Side-chain swaps in a nanobody against protein translation factor SUI1 homolog

The target was protein translation factor SUI1 homolog: MPEVCPICGLPKELCICKTIAKEEAKIRVYLEKRTYGKMVTIVDGIEEKANPKDLAKKLKTKLACGGTYKNGRIELRGDHKRKLKKLLIDAGFPEEKIEVE

The starting nanobody, numbered sequentially along its chain: DVQLVESGGGLVQAGGSLRLSCAASGFFFFFFYMYWGRQAPGKGREWVSGIDSDSDTTYYADSVKGRFTISRDNAKNTLYLQMNNLKPEDTALYYCARISSYYSGPPYWGQGTQVTVSS

This is the structural model for those sequences.
Amino acid sequence: MPEVCPICGLPKELCICKTIAKEEAKIRVYLEKRTYGKMVTIVDGIEEKANPKDLAKKLKTKLACGGTYKNGRIELRGDHKRKLKKLLIDAGFPEEKIEVE
Amino acid sequence: DVQLVESGGGLVQAGGSLRLSCAASGFFFFFFYMYWGRQAPGKGREWVSGIDSDSDTTYYADSVKGRFTISRDNAKNTLYLQMNNLKPEDTALYYCARISSYYSGPPYWGQGTQVTVSS
Repeated sequence: MPEVCPICGLPKELCICKTIAKEEAKIRVYLEKRTYGKMVTIVDGIEEKANPKDLAKKLKTKLACGGTYKNGRIELRGDHKRKLKKLLIDAGFPEEKIEVE
Repeated sequence: DVQLVESGGGLVQAGGSLRLSCAASGFFFFFFYMYWGRQAPGKGREWVSGIDSDSDTTYYADSVKGRFTISRDNAKNTLYLQMNNLKPEDTALYYCARISSYYSGPPYWGQGTQVTVSS
């Protein structure tokens, strides 16, 4: 019988828990001001193993904005702070793990 | 409210085909890995097939490889399982499930749809 993950219940061969953000980690959403008063929305706290580049790609699609993943953070061009909490909840993050600053 | 509603089960003779559907709502389907499991009477739950959020990678249990095809339509928020060359041992209650690609946690399971394959 294949071993199953005690957290997600998938067979070990299909389990992705080790590539998902740590359960205790907080996801921080905040703004940074850039040149000419332009704003960038930052999503911080997602580990490399949780595939944050793929999450950034999907958030860019949902927000129809530019952005990138660099220096351990997702950067989304524009002010998306109000929308980001809901989007992250709908992506499976528990509300209590999301801190909007 | 997260919901997964399976359909397309039924009674079919051995060698036949069925296509299962799983309608998803209450979450961004595009963000999730999706998969099918099944449970025969008196048996533990068995994983059948899985698919990543972009349909780039698919997974199959050895017992169904070559006979079953998983797919998804992200525009319709629907997961599919095409089952060909069905065998009596495929008889089970089939469930769809989601798991976050980005946050560790237990899968959310649907209620299931019954597939019965007669000899």

Every structure and binding effect here was computed, and none was measured.

The first mutant carried F32V in CDR1, where the phenylalanine lay against target A91 and G92. The swap was expected to hurt badly. No reliable placement on the target emerged, so there were no new contacts to inspect. Valine was probably too short to cover a patch that these small residues leave open to a flat ring.

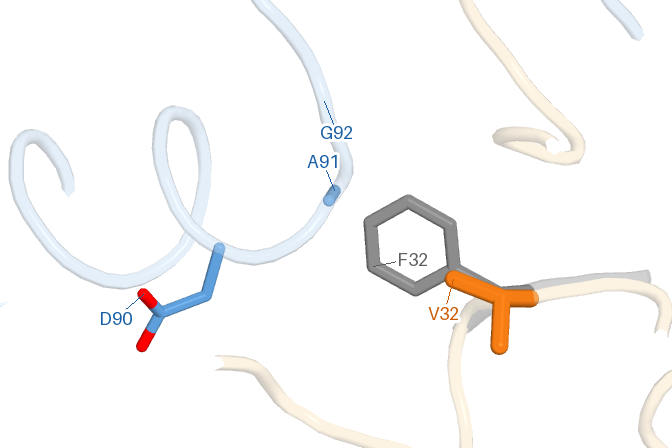
F32V beside target D90, A91 and G92, with the old side chain gray, the new one orange and target residues blue. Throughout, dashed lines are the polar contacts of just the one model drawn; the text follows the consensus of the predictions, so the two can differ.

The next mutant combined F28L in CDR1 with S104I in CDR3. F28 touched target K62, L87 and D90, while S104 touched target I20. Together they were predicted to make little difference. L28 kept a backbone hydrogen bond to target D90 but let go of K62, and I104 added target C17. Contacts also came and went elsewhere, so gains and losses may have cancelled.

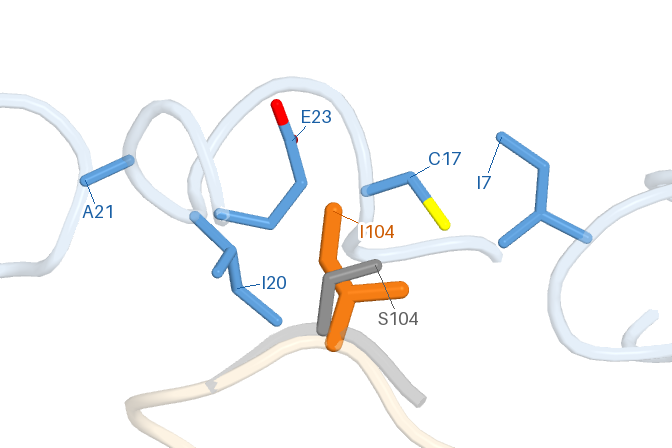
S104I with target I7, C17, I20, A21 and E23.

F30D, again on the starting design, replaced a CDR1 ring resting on target K58. This was expected to help, and the mutant became the running best. Position 30 now made a backbone hydrogen bond with K58, and binder Y33 reached target L10. An acid plausibly suited the positive surface around target K58 and K62 better than a hydrophobic ring did.

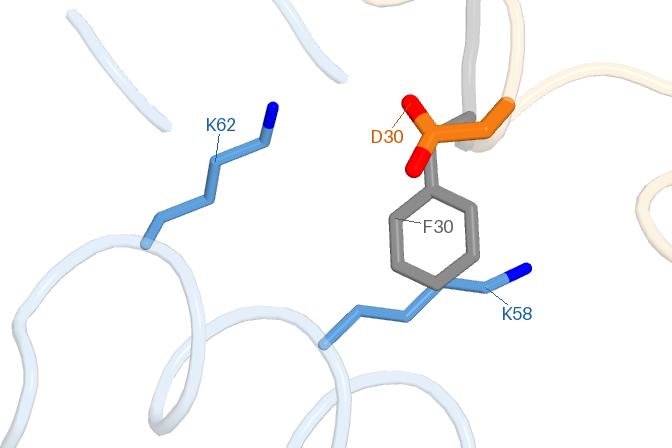
F30D with target K58 and K62.

F31Y added a hydroxyl to the neighbouring ring, which sat among target L55, K58, K62 and A91. The prediction was that it would hurt. The tyrosine hydrogen-bonded to the K58 backbone but lost K62, and in the binder's CDR2 both the S53 hydrogen bond and the D54 salt bridge to K58 disappeared. Accommodating the hydroxyl apparently disturbed the network around that lysine.

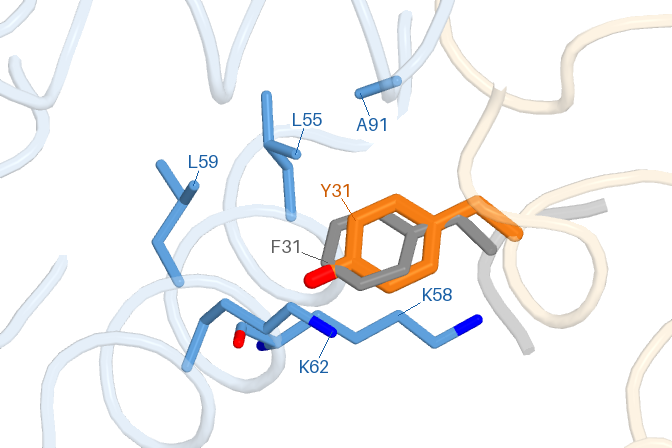
F31Y among target L55, K58, L59, K62 and A91.

In CDR3, Y103T shortened a side chain that leaned on target F93 and P94. It too was expected to hurt. Threonine held on to F93 alone, suggesting that a small polar residue could not span this hydrophobic patch.

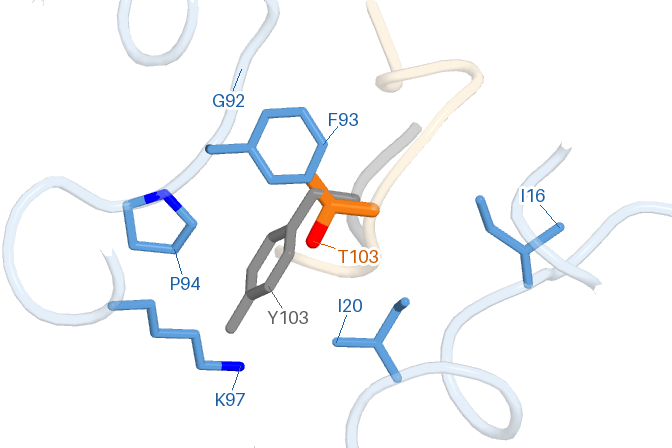
Y103T with target I16, I20, G92, F93, P94 and K97.

Y35H and S100L came together. Binder Y35 touched target L10 and hydrogen-bonded to the backbone of C8, while binder S100 bonded to the backbone of target A91. The pair was expected to hurt. Both bonds were lost, leaving the histidine against target G9 and the leucine against G92. Giving up those polar anchors was a likely cost, though neither swap could be blamed alone.

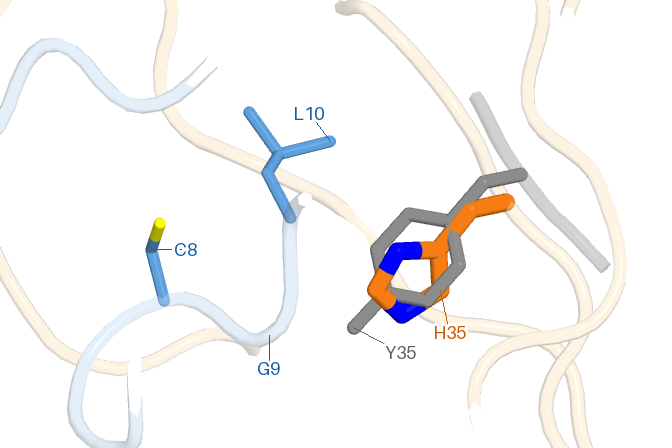
Y35H beside target C8, G9 and L10.

F28L was then made by itself on the running best, where the ring still met target K62, L87 and D90. Here it was expected to help, and it was carried forward with F30D. Leucine kept those partners and the backbone bond to D90, and added A91, perhaps because a branched side chain settled more closely against the helix. Binder F31 also regained target L59. The earlier neutral pairing included S104I and lacked F30D, and either difference could have mattered.

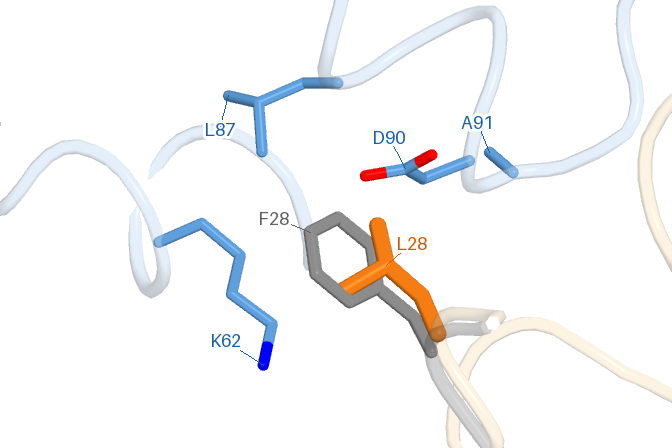
F28L with target K62, L87, D90 and A91.

I99V trimmed a CDR3 residue in contact with target L10. Predicted binding stayed about level, and the swap was not kept. Valine touched both C8 and L10, while binder S104 lost a hydrogen bond to target I16. Either branched hydrophobic residue seemed adequate.

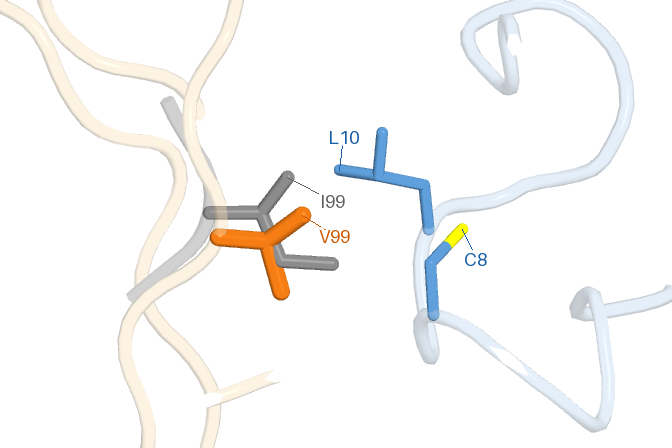
I99V against target C8 and L10.

S101L enlarged a CDR3 serine that only grazed target A50. It was expected neither to help nor to hurt. A backbone hydrogen bond to target N51 appeared, but binder Y102 lost its bond to target K58, possibly an even trade.

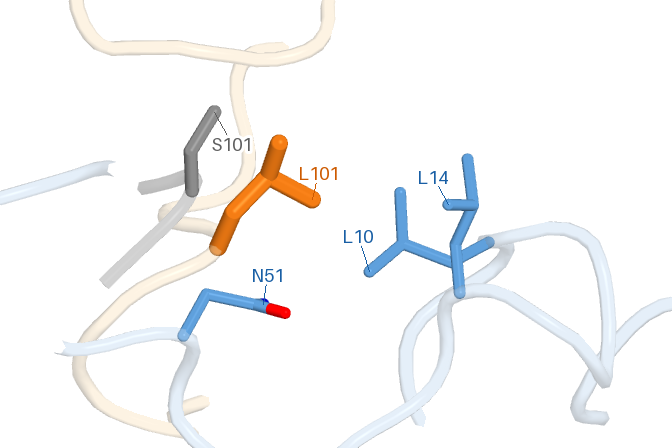
S101L with target L10, L14 and N51.

Y102L removed a CDR3 tyrosine that hydrogen-bonded to target D54 and K58 and nestled against D54, L55 and F93. This was expected to hurt severely, and the mutant could not be positioned on the target with confidence. Leucine offered neither the broad ring nor the hydroxyl, and the site probably relied on that combination of packing and polar bonding.

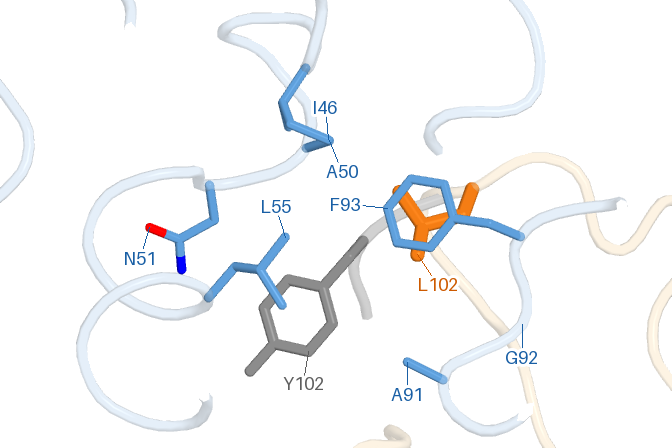
Y102L laid onto the earlier design's pose, with target I46, A50, N51, L55, A91, G92 and F93.

S104M replaced a serine that, in the running best, hydrogen-bonded to the backbone of target I16 and C17 and also touched T19. The prediction hardly moved. Methionine gave up those bonds and lay against target C17 and I20, so hydrophobic contact may have made up the loss.

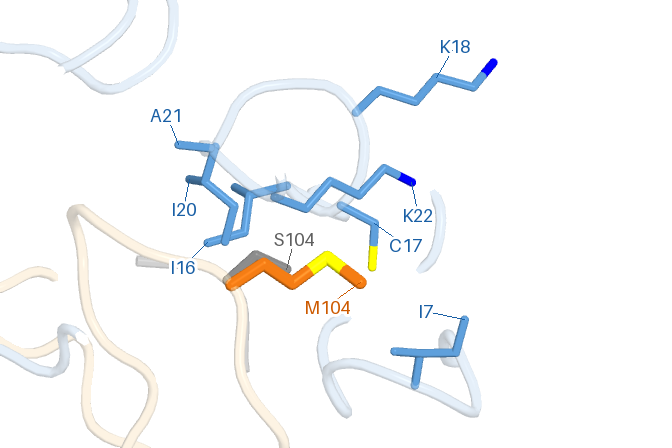
S104M with target I7, I16, C17, K18, I20, A21 and K22.

S104D put a charge in place of the same backbone-bonded serine. This swap was expected to hurt. Aspartate retained only a contact with target C17. It lost the hydrogen bonds as methionine had, but presumably paid more to shed water and offered little nonpolar surface in return.

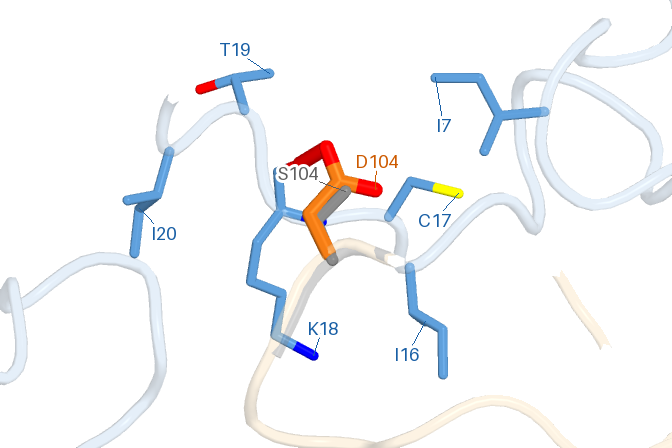
S104D with target I7, I16, C17, K18, T19 and I20.

The next mutant paired I99V with S104P, changing the isoleucine on target L10 and the serine on target I16, C17 and T19. The combination was expected to help, and both swaps joined the running best. V99 touched target C8 and L10, and P104 met C8, L10 and I16. The binder's framework contacts shifted too, with W47 leaving target P11 for P2 and D62 bonding to the backbone of target M1. Since I99V alone had been neutral, the gain probably came from proline or its pairing with valine. The ring may have stiffened CDR3 while covering a hydrophobic patch.

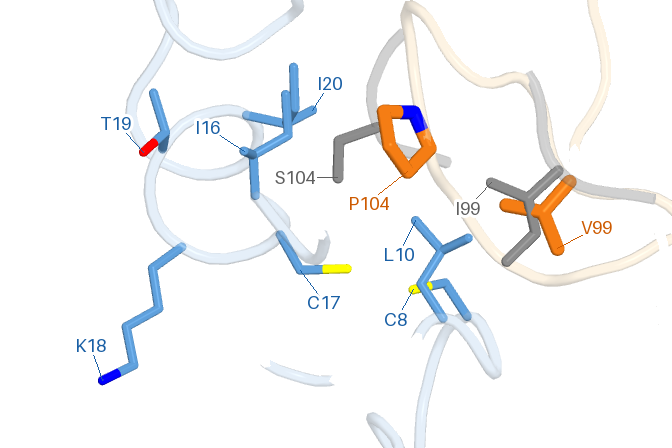
S104P and I99V with target C8, L10, I16, C17, K18, T19 and I20.

D30E lengthened the CDR1 acid, which by now had a salt bridge to target K62 as well as its backbone bond with K58. No real change was predicted, and aspartate stayed. Glutamate kept only the salt bridge, suggesting that charge mattered more here than length or the hydrogen bond.

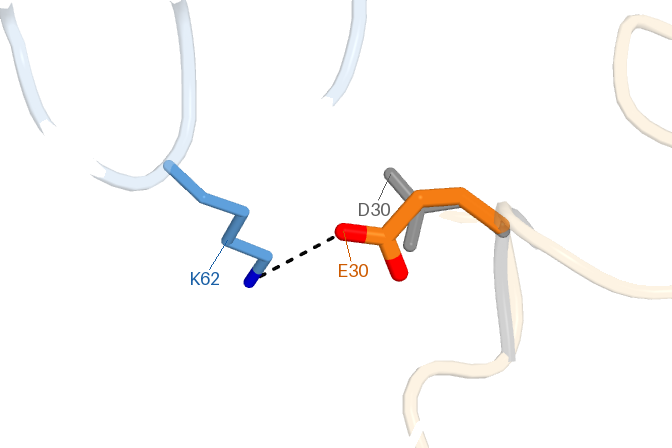
D30E beside target K62.

D56G and P107A altered a CDR2 residue with no lasting target contact and a CDR3 proline on target C8. Together they were expected to hurt. Glycine found no steady partner and alanine still touched C8, so the local contacts did not explain the result. Farther off, binder L28 lost target K62 and binder D30 lost its bond with K58. Either swap might have loosened its loop.

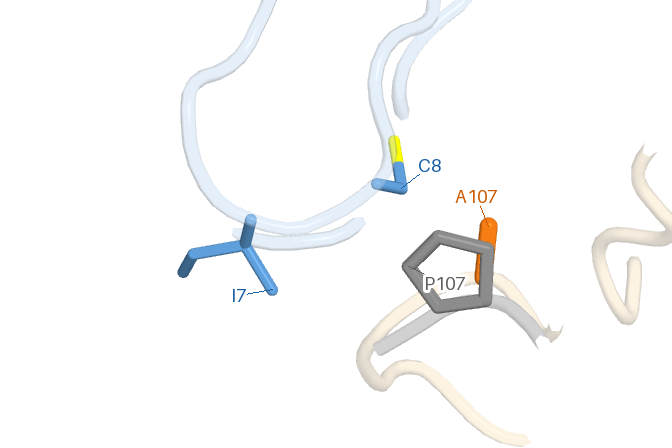
P107A beside target I7 and C8.

Y103W enlarged the ring that now lay across target I20, F93, P94 and K97. Tryptophan was expected to hurt, although it kept all those neighbours and added A25. The contacts gave no clear reason. Taken with the threonine result, it hinted at a site sized for tyrosine.

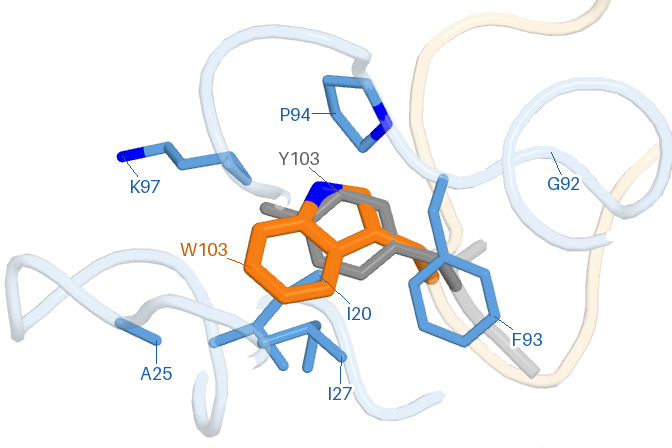
Y103W with target I20, A25, I27, G92, F93, P94 and K97.

The best design of the series carried F28L, F30D, I99V and S104P, and was predicted to bind far better than the start.

Its sequence: DVQLVESGGGLVQAGGSLRLSCAASGFLFDFFYMYWGRQAPGKGREWVSGIDSDSDTTYYADSVKGRFTISRDNAKNTLYLQMNNLKPEDTALYYCARVSSYYPGPPYWGQGTQVTVSS

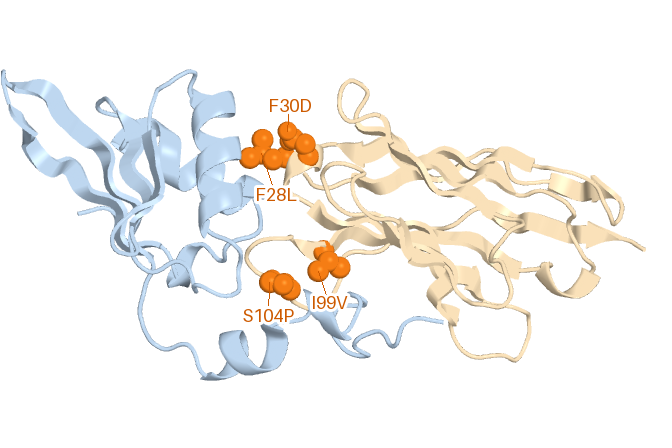
The final complex, with the target pale blue, the binder pale orange and side chains that differ from the start as orange spheres.

Against this target, the predictions favored aromatic residues at the heart of the interface, above all binder F32 on target A91 and G92, and binder Y102 between target D54, L55, K58 and F93. Alongside them, phenylalanine was preferred at binder position 31 and tyrosine at 103. Around that core they favored leucine at 28, an acid at 30 facing the target's lysines, and valine at 99 paired with proline at 104 over target C8, L10 and I16. Binder position 101 tolerated serine or leucine. The binder changes to avoid were trading the rings at 32 or 102 for aliphatic side chains, adding a hydroxyl at 31, shrinking or enlarging 103, and placing an acid at 104. Keeping binder Y35, S100, D56 and P107 was also favored, though that evidence came only from paired swaps.